The target was a nitroreductase domain-containing protein from Burkholderiales.

Target sequence: MEWPDLKNPRPRSKPLPYTPVVWPTLAPVPLPDDLLPNTPPFDVVIESRRTRYAFAQLPDEKLAALMHLTCRVRTTLAGPLSFPQSYRPVPSAGAIHPVHVVLHRPGDVALHRYDSGEHSLRQLDASLDVPALRAAMHEVIDAPNATLLLFVAEPGMTGSKYEDAASLVWRDAGVLLGAIAMAAEALALNFSPMGVTGEPWTSHLILGAPLVGVGAAFVGARP

Starting minibinder sequence: MLSQEEVFAELAALEQAAEDIAEANGEDDIESIAQDFKNLAVDFFYDNGYTAEEMLDNLWFFSSNRQDDGLAAIAWSIAWDNKEDLEEYLRR

A model of the two together, with the target as the first chain:
């Protein structure tokens, strides 16, 4: 098998025009804002982190803390791109953050996207077969009580600033996944990345949208 | 006009100067530190005869080459948001 040459990314001298994905705008379900239980020092967190396969249901306050530590918008950055850049806890090439977090909590009838700007969940209107998605993911890791995370990239965002941007998008996905794994451990949650991209399910989230799957994971409370 | 390498070296030094001032003052608000860096950069570009467009382009490439969203990205955003004032100041 040949390794694909993704090339070194190069900043564009001017932005490449890009039309952002239009996500469903149903009324947000706010996440609790009572943030941050005491967490261990980082050196303790990094030494205790391991992939863990046992899950109890993740309470909304723990999901909120996890998203607050990793994904919330701290500052919106103005600029010439057709979408706002942002400063968040996890770094992203060019302040772009092309990787969206889509999730499914056990018992939900639909998927939700974490709205980083509002610190809320927004229900997706996809006609996606959620039971079939869960069945497919449970063939990888049998985790019926876990919250499913799908990492959904919008590569055109990064492509608006950088030529040959694919490696930056994949690197952003890995950085986010790793940060969520560490934050989950710090919050005494169990986290398991999966060896899948989330395709073909990601391609069906919004018909015709330029979204790609860049990972999946389960997260839950410790039983 | 300085070369891109010379401009980037000076911008890196000014960025460090803003970080040093912040540390000395106990300032940890990244927007405040980035504002100070932007102000130092404005003075540099003014002293060297650059236009606002040239400053914005240099900051854009400086932050982009880092592939990171630290002080330089925020400073560029502040400069962009205030570009009309910057255009008036650097027209000389």
């Amino acid at each position: 098998m040949e390794w694909p040459d993704l090339k070194n990314p190069r900043p564009r001298s001017k932005p490449l025009p890009y039309t952002p994905v239009v996500w469903p705008t149903l009324a947000p379900v706010p996440l609790p804002d009572d943030l941050l239980p005491n967490t261990p020092p980082f050196d303790v967190v990094i030494e205790s982190r391991r992939t863990r396969y046992a899950f109890a249901q993740l309470p909304d306050e723990k999901l909120a803390a996890l998203m607050h530590l990793t994904c919330r918008v701290r500052t919106t950055l103005a600029g010439p791109l057709s979408f706002p850049q942002s400063y968040r806890p996890v770094p992203s090439a060019g302040a772009i953050h092309p990787v969206h977090v889509v999730l499914h909590r056990p018992g939900d009838v639909a998927l939700h996207r974490y709205d980083s700007g509002e610190h809320s969940l927004r229900q997706l209107d996809a006609s996606l077969d959620v039971p079939a998605l869960r069945a497919a993911m449970h063939e990888v890791i049998d985790a019926p009580n876990a919250t499913l995370l799908l990492f959904v990239a919008e590569p055109g965002m990064t492509g608006s600033k950088y030529e040959d941007a694919a490696s930056l998008v994949w690197r952003d996905a890995g950085v986010l996944l790793g940060a969520i794994a560490m934050a989950a451990e710090a919050l005494a949650l169990n986290f398991s990345p999966m060896g899948v991209t989330g395709e073909p399910w990601t391609s069906h989230l919004i018909l015709g949208a330029p979204l790609v799957g860049v990972g999946a994971a389960f997260v839950g409370a410790r039983p | 006009m300085l070369s891109q390498e010379e401009v980037f070296a000076e911008l890196a030094a000014l960025e460090q100067a803003a970080e040093d001032i912040a540390e000395a003052n106990g300032e940890d608000d990244i927007e405040s530190i980035a504002q100070d860096f932007k102000n130092l950069a404005v003075d540099f570009f003014y002293d060297n005869g650059y236009t606002a467009e040239e400053m914005l382009d240099n900051l854009w490439f400086f932050s982009s080459n880092r592939q990171d969203d630290g002080l330089a990205a925020i400073a560029w955003s502040i400069a962009w948001d205030n570009k009309e004032d910057l255009e008036e100041y650097l027209r000389r």

All structures and effects on binding described here were computed, not measured.

Round 1 changed I to Y at position 30, in the binder's second helix, where isoleucine rested against target Y87. The predicted effect on affinity was detrimental. The tyrosine could not be placed reliably, so contacts offered no explanation, though its ring may have been too bulky.

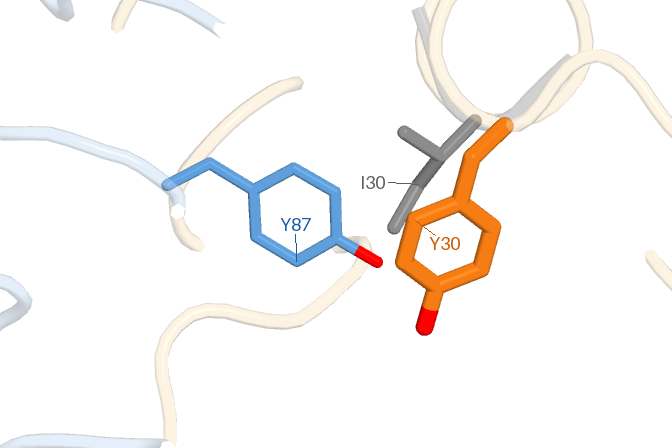
I to Y at position 30 beside target Y87, with the old side chain gray, the new one orange and the target's residues blue. Only one of the repeated predictions is pictured each time, with dashes for its possible hydrogen bonds; a bond that most other predictions lack is treated as absent in the text.

Round 2 changed W to V at position 60, in helix 3. The tryptophan lay against target P80, L81 and K161 and hydrogen-bonded to the backbone of R12. The mutation was predicted to be unfavorable for binding. No dependable structure emerged, but valine was probably too small to cover the same surface.

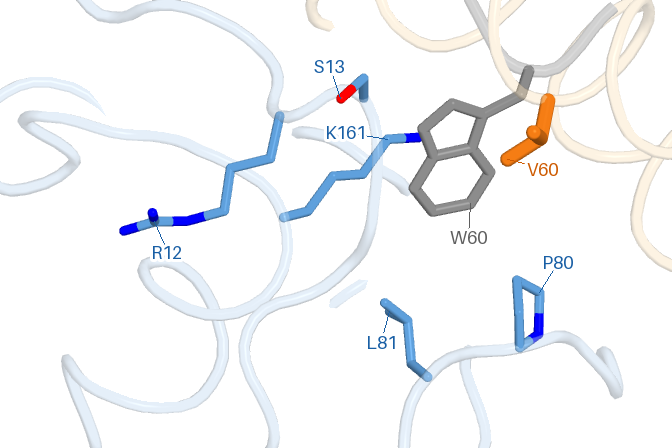
W to V at position 60, with target R12, P80, L81 and K161.

Round 3 paired W to F at position 60 with S to M at position 77. The serine, in helix 4, touched target L77 and hydrogen-bonded to the backbone of A78. This variant's modelled binding was weaker than that of the working design, still the starting sequence. Its geometry was uncertain, and neither mutation could be blamed alone, although each removed a hydrogen-bond donor.

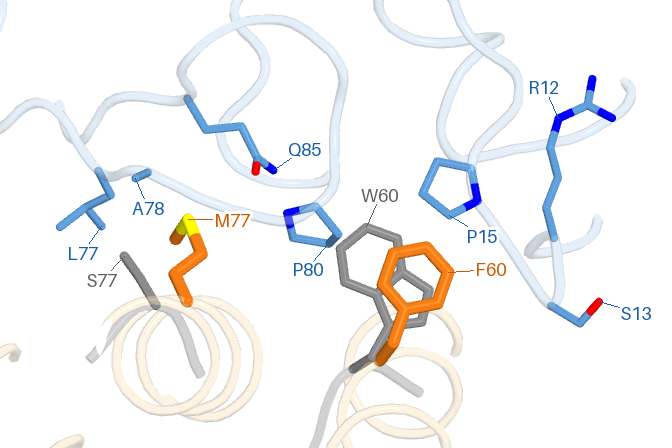
W to F at position 60 and S to M at position 77, with target R12, L77, A78 and P80.

Round 4 changed N to Y at position 65, in helix 3, where asparagine only grazed target P11. The variant outperformed the working design in predicted binding and replaced it. The tyrosine settled against P11, and binder Q67 gained a backbone-to-backbone hydrogen bond with target G94. Aromatic rings stack well on proline, which likely contributed.

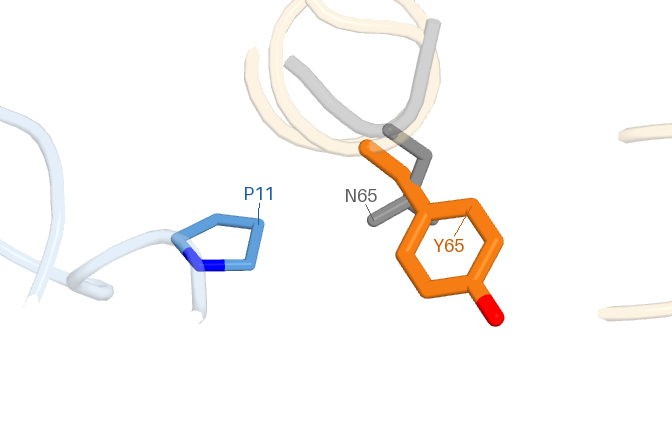
N to Y at position 65, with target P11.

Round 5 changed D to H at position 69, a loop residue in contact with target P91 and A95. The mutant's computed binding was greatly diminished. The histidine's placement was unresolved; its larger size or the loss of negative charge may have mattered.

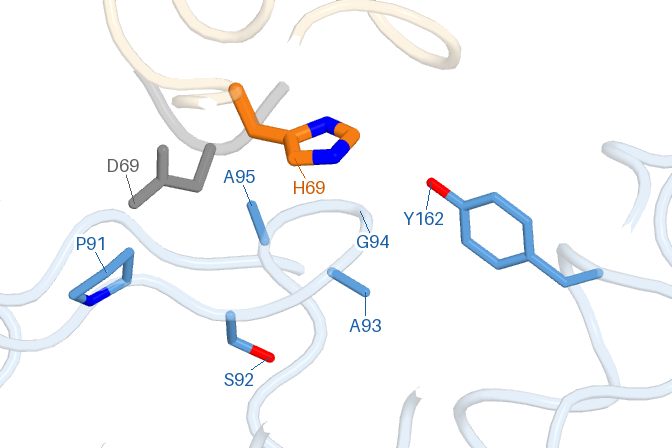
D to H at position 69, with target P91, S92 and A95.

Round 6 changed E to P at position 31, in helix 2, where glutamate touched and hydrogen-bonded to target T75. The expected effect on affinity was beneficial, and the mutation was kept. Proline hardly reached T75, and binder S64 lost its hydrogen bond to target K161, so the contacts did not explain the gain.

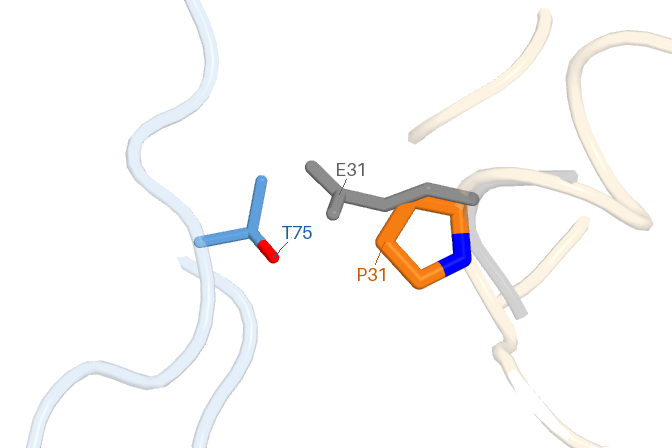
E to P at position 31, with target T75.

Round 7 changed Q to E at position 67. This loop glutamine lay against target A93 and Y162 and hydrogen-bonded to R171 and, backbone to backbone, to G94. The mutation was predicted to be highly unfavorable. Glutamate formed a salt bridge with target R171, and binder S64 regained its bond to target K161, but the glutamine's other contacts disappeared. The charge pair apparently could not make up for that close fit.

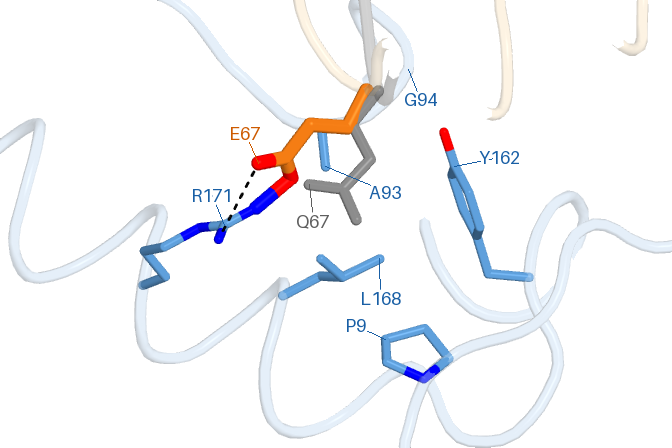
Q to E at position 67, with target A93, G94, Y162 and R171.

Round 8 combined S to W at position 64 with W to V at position 80. The serine, in helix 3, touched target P11 and bonded through its backbone to Y162, while the tryptophan, in helix 4, covered target A78, G79 and P80. Modelled binding was far weaker than the working design's. Neither new residue had a trustworthy position. Crowding at 64, lost coverage at 80, or both could have been responsible.

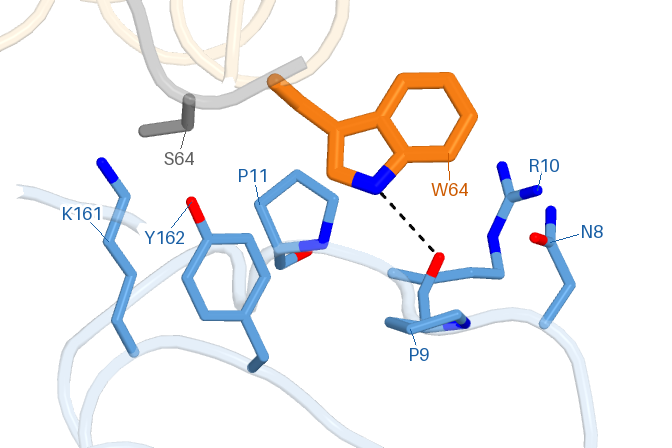
S to W at position 64, with target P11, K161 and Y162.

Round 9 made two mutations in helix 4, W to Y at position 76 and D to E at position 81. The tryptophan contacted target G79 and P80, and the aspartate just brushed A78. The variant surpassed the working design in predicted binding, and both mutations were carried forward. Tyrosine retained the P80 contact, glutamate packed against A78, and binder W60 picked up contact with target L81. Glutamate's extra reach may have helped, but neither mutation was tested alone.

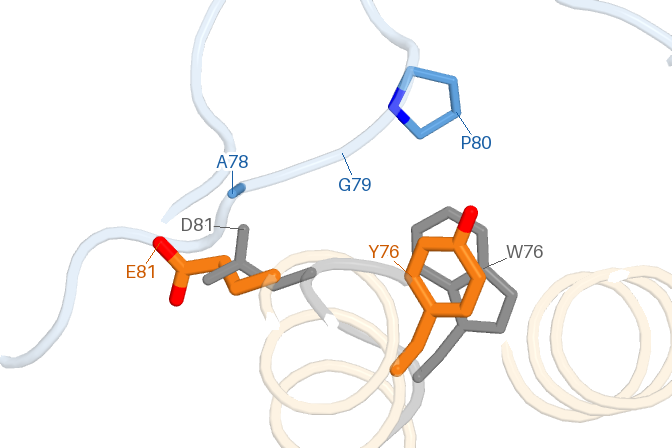
W to Y at position 76 and D to E at position 81, with target A78, G79 and P80.

Round 10 changed Y to T at position 65, where the ring sat against target P11. The mutant's predicted binding was sharply diminished. Threonine scarcely met P11, and binder Q67 lost its interactions with target A93, G94 and R171, although binder W60, F61 and S64 gained contacts. Together with round 4, this suggested that tyrosine both covered the proline and helped position the neighboring binder loop.

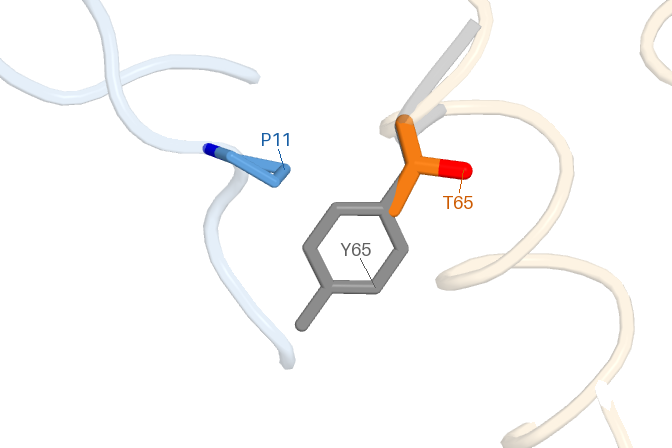
Y to T at position 65, with target P11.

Round 11 changed W to H at position 80, where tryptophan spanned target A78, G79 and P80. The computed effect on affinity was severely detrimental. Histidine reached only G79, while binder F61 gained contact with target R12. The smaller, more polar ring was probably a poor cover for this nonpolar stretch of loop.

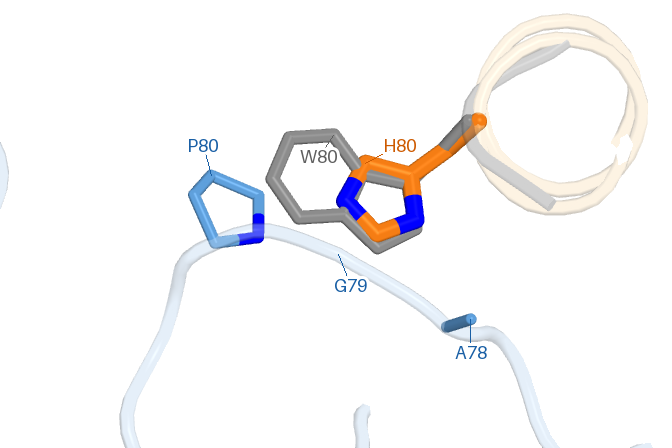
W to H at position 80, with target A78, G79 and P80.

Round 12 joined S to F at position 64 with Q to K at position 67. The serine engaged target P11, K161 and Y162, and the glutamine engaged target A93, G94, Y162 and R171. The pair was predicted to be very unfavorable for binding. No reliable arrangement was obtained. Phenylalanine may have crowded its site, or lysine may have been repelled by R171, but the effects could not be separated.

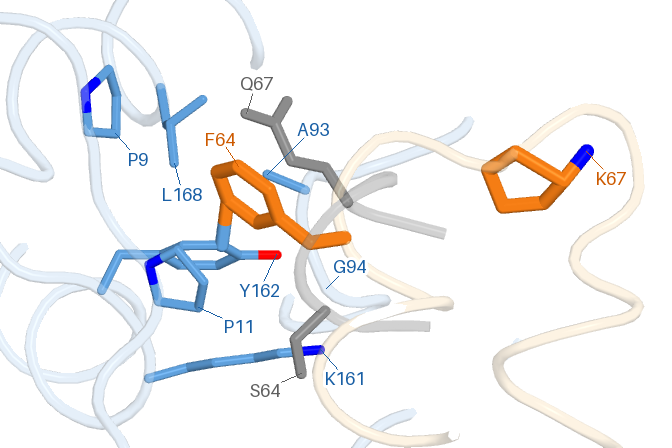
S to F at position 64 and Q to K at position 67, with target P11, G94, K161 and Y162.

Round 13 changed W to I at position 60, whose ring then lay against target P80, L81 and K161. Binding was expected to be much weaker than the working design's. Isoleucine kept only a glancing contact with K161. As with valine, being hydrophobic seemed insufficient without the reach of tryptophan.

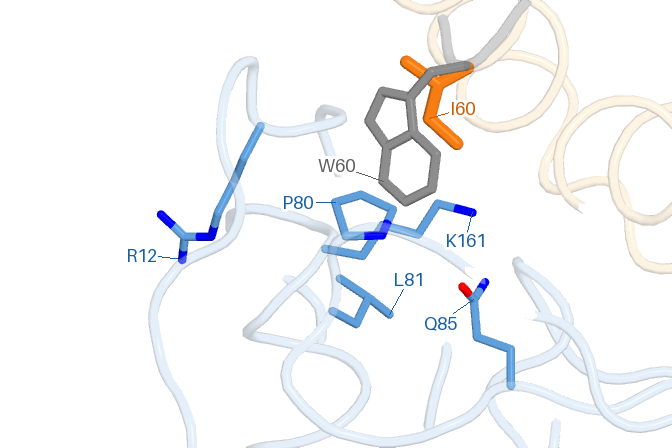
W to I at position 60, with target P80, L81 and K161.

Round 14 changed G to E at position 70, a loop residue in faint contact with target Y87. The variant fell far short of the working design in modelled binding. Glutamate packed against Y87 and hydrogen-bonded to it, but binder Q67 lost contact with target Y162, and binder D69 with target P91 and the backbone of S92. The loop may have needed glycine's backbone freedom to seat those neighbors.

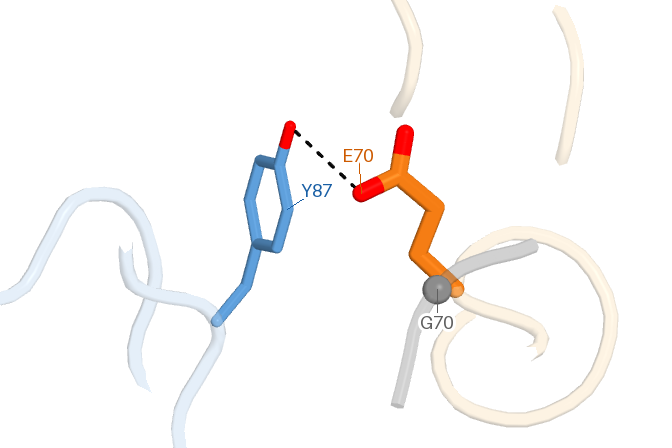
G to E at position 70, with target Y87.

Round 15 combined F to M at position 61 with S to E at position 64, both in helix 3. The phenylalanine by then had no consistent partner, while the serine touched target P11 and hydrogen-bonded to K161 and Y162. The mutant's predicted binding was diminished. Methionine contacted target P11 and S13. Glutamate touched target P11, R12, K161 and Y162, keeping the Y162 bond and trading the K161 bond for one to the R12 backbone. The added contacts did not explain the decline, though burying a charge may have been costly.

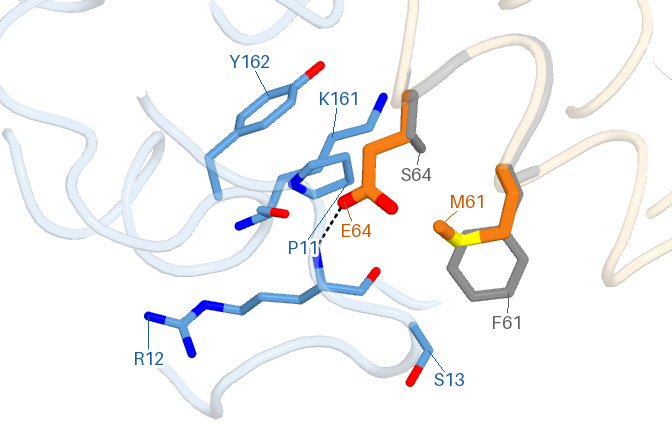
F to M at position 61 and S to E at position 64, with target P11, R12, S13, K161 and Y162.

Round 16 changed G to P at position 70, where glycine skimmed target Y87. The predicted effect on affinity was strongly detrimental. Proline rested on Y87 and binder D68 reached target P91, but binder D69 lost its hold on target P91, S92 and A95. As in round 14, replacing glycine seemed to shift the loop.

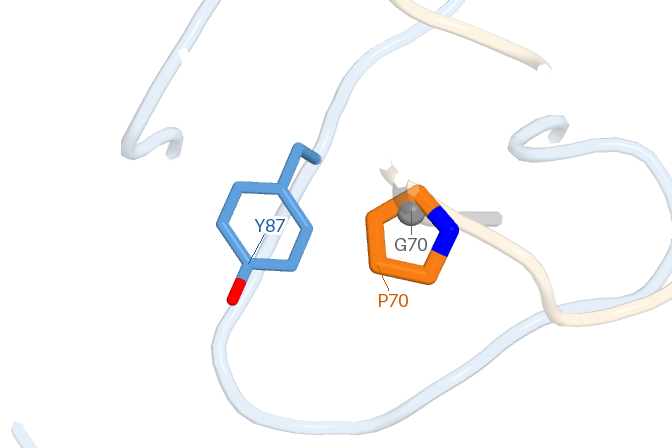
G to P at position 70, with target Y87.

The best design overall was the working design from round 9, with predicted binding far better than that of the start. It carried E to P at position 31, N to Y at position 65, W to Y at position 76 and D to E at position 81.

Final sequence: MLSQEEVFAELAALEQAAEDIAEANGEDDIPSIAQDFKNLAVDFFYDNGYTAEEMLDNLWFFSSYRQDDGLAAIAYSIAWENKEDLEEYLRR

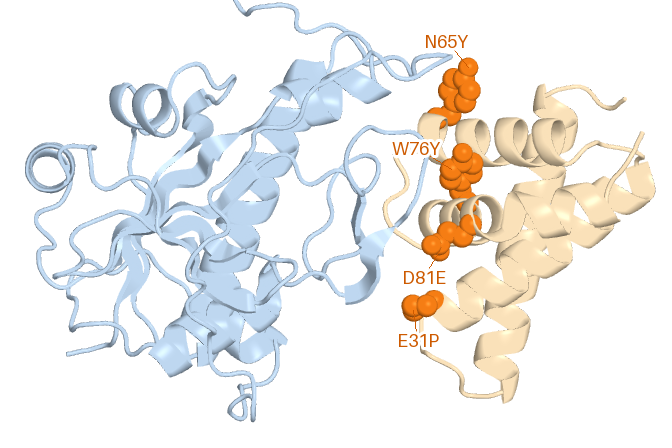
The final complex, with the target pale blue, the binder pale orange and the side chains that differ from the start as orange spheres.

Against this target, the predictions favored broad aromatic side chains laid over its proline-containing loops: binder W60 on target P80, L81 and nearby K161, binder W80 across target A78 to P80, and binder Y65 on target P11. They also favored a precisely seated polar segment in the binder, with a small serine at 64, a neutral glutamine at 67, aspartate at 69 and a flexible glycine at 70. Isoleucine was preferred to tyrosine at 30, and proline helped at 31 for unclear reasons. Support for binder S64, Y76, S77 and E81 came only from paired mutations. The changes to avoid were shrinking the rings at 60, 65 or 80, putting a charge at 67 and probably adding bulk at 64, along with any new contact gained at the expense of the binder's loop from 67 to 70.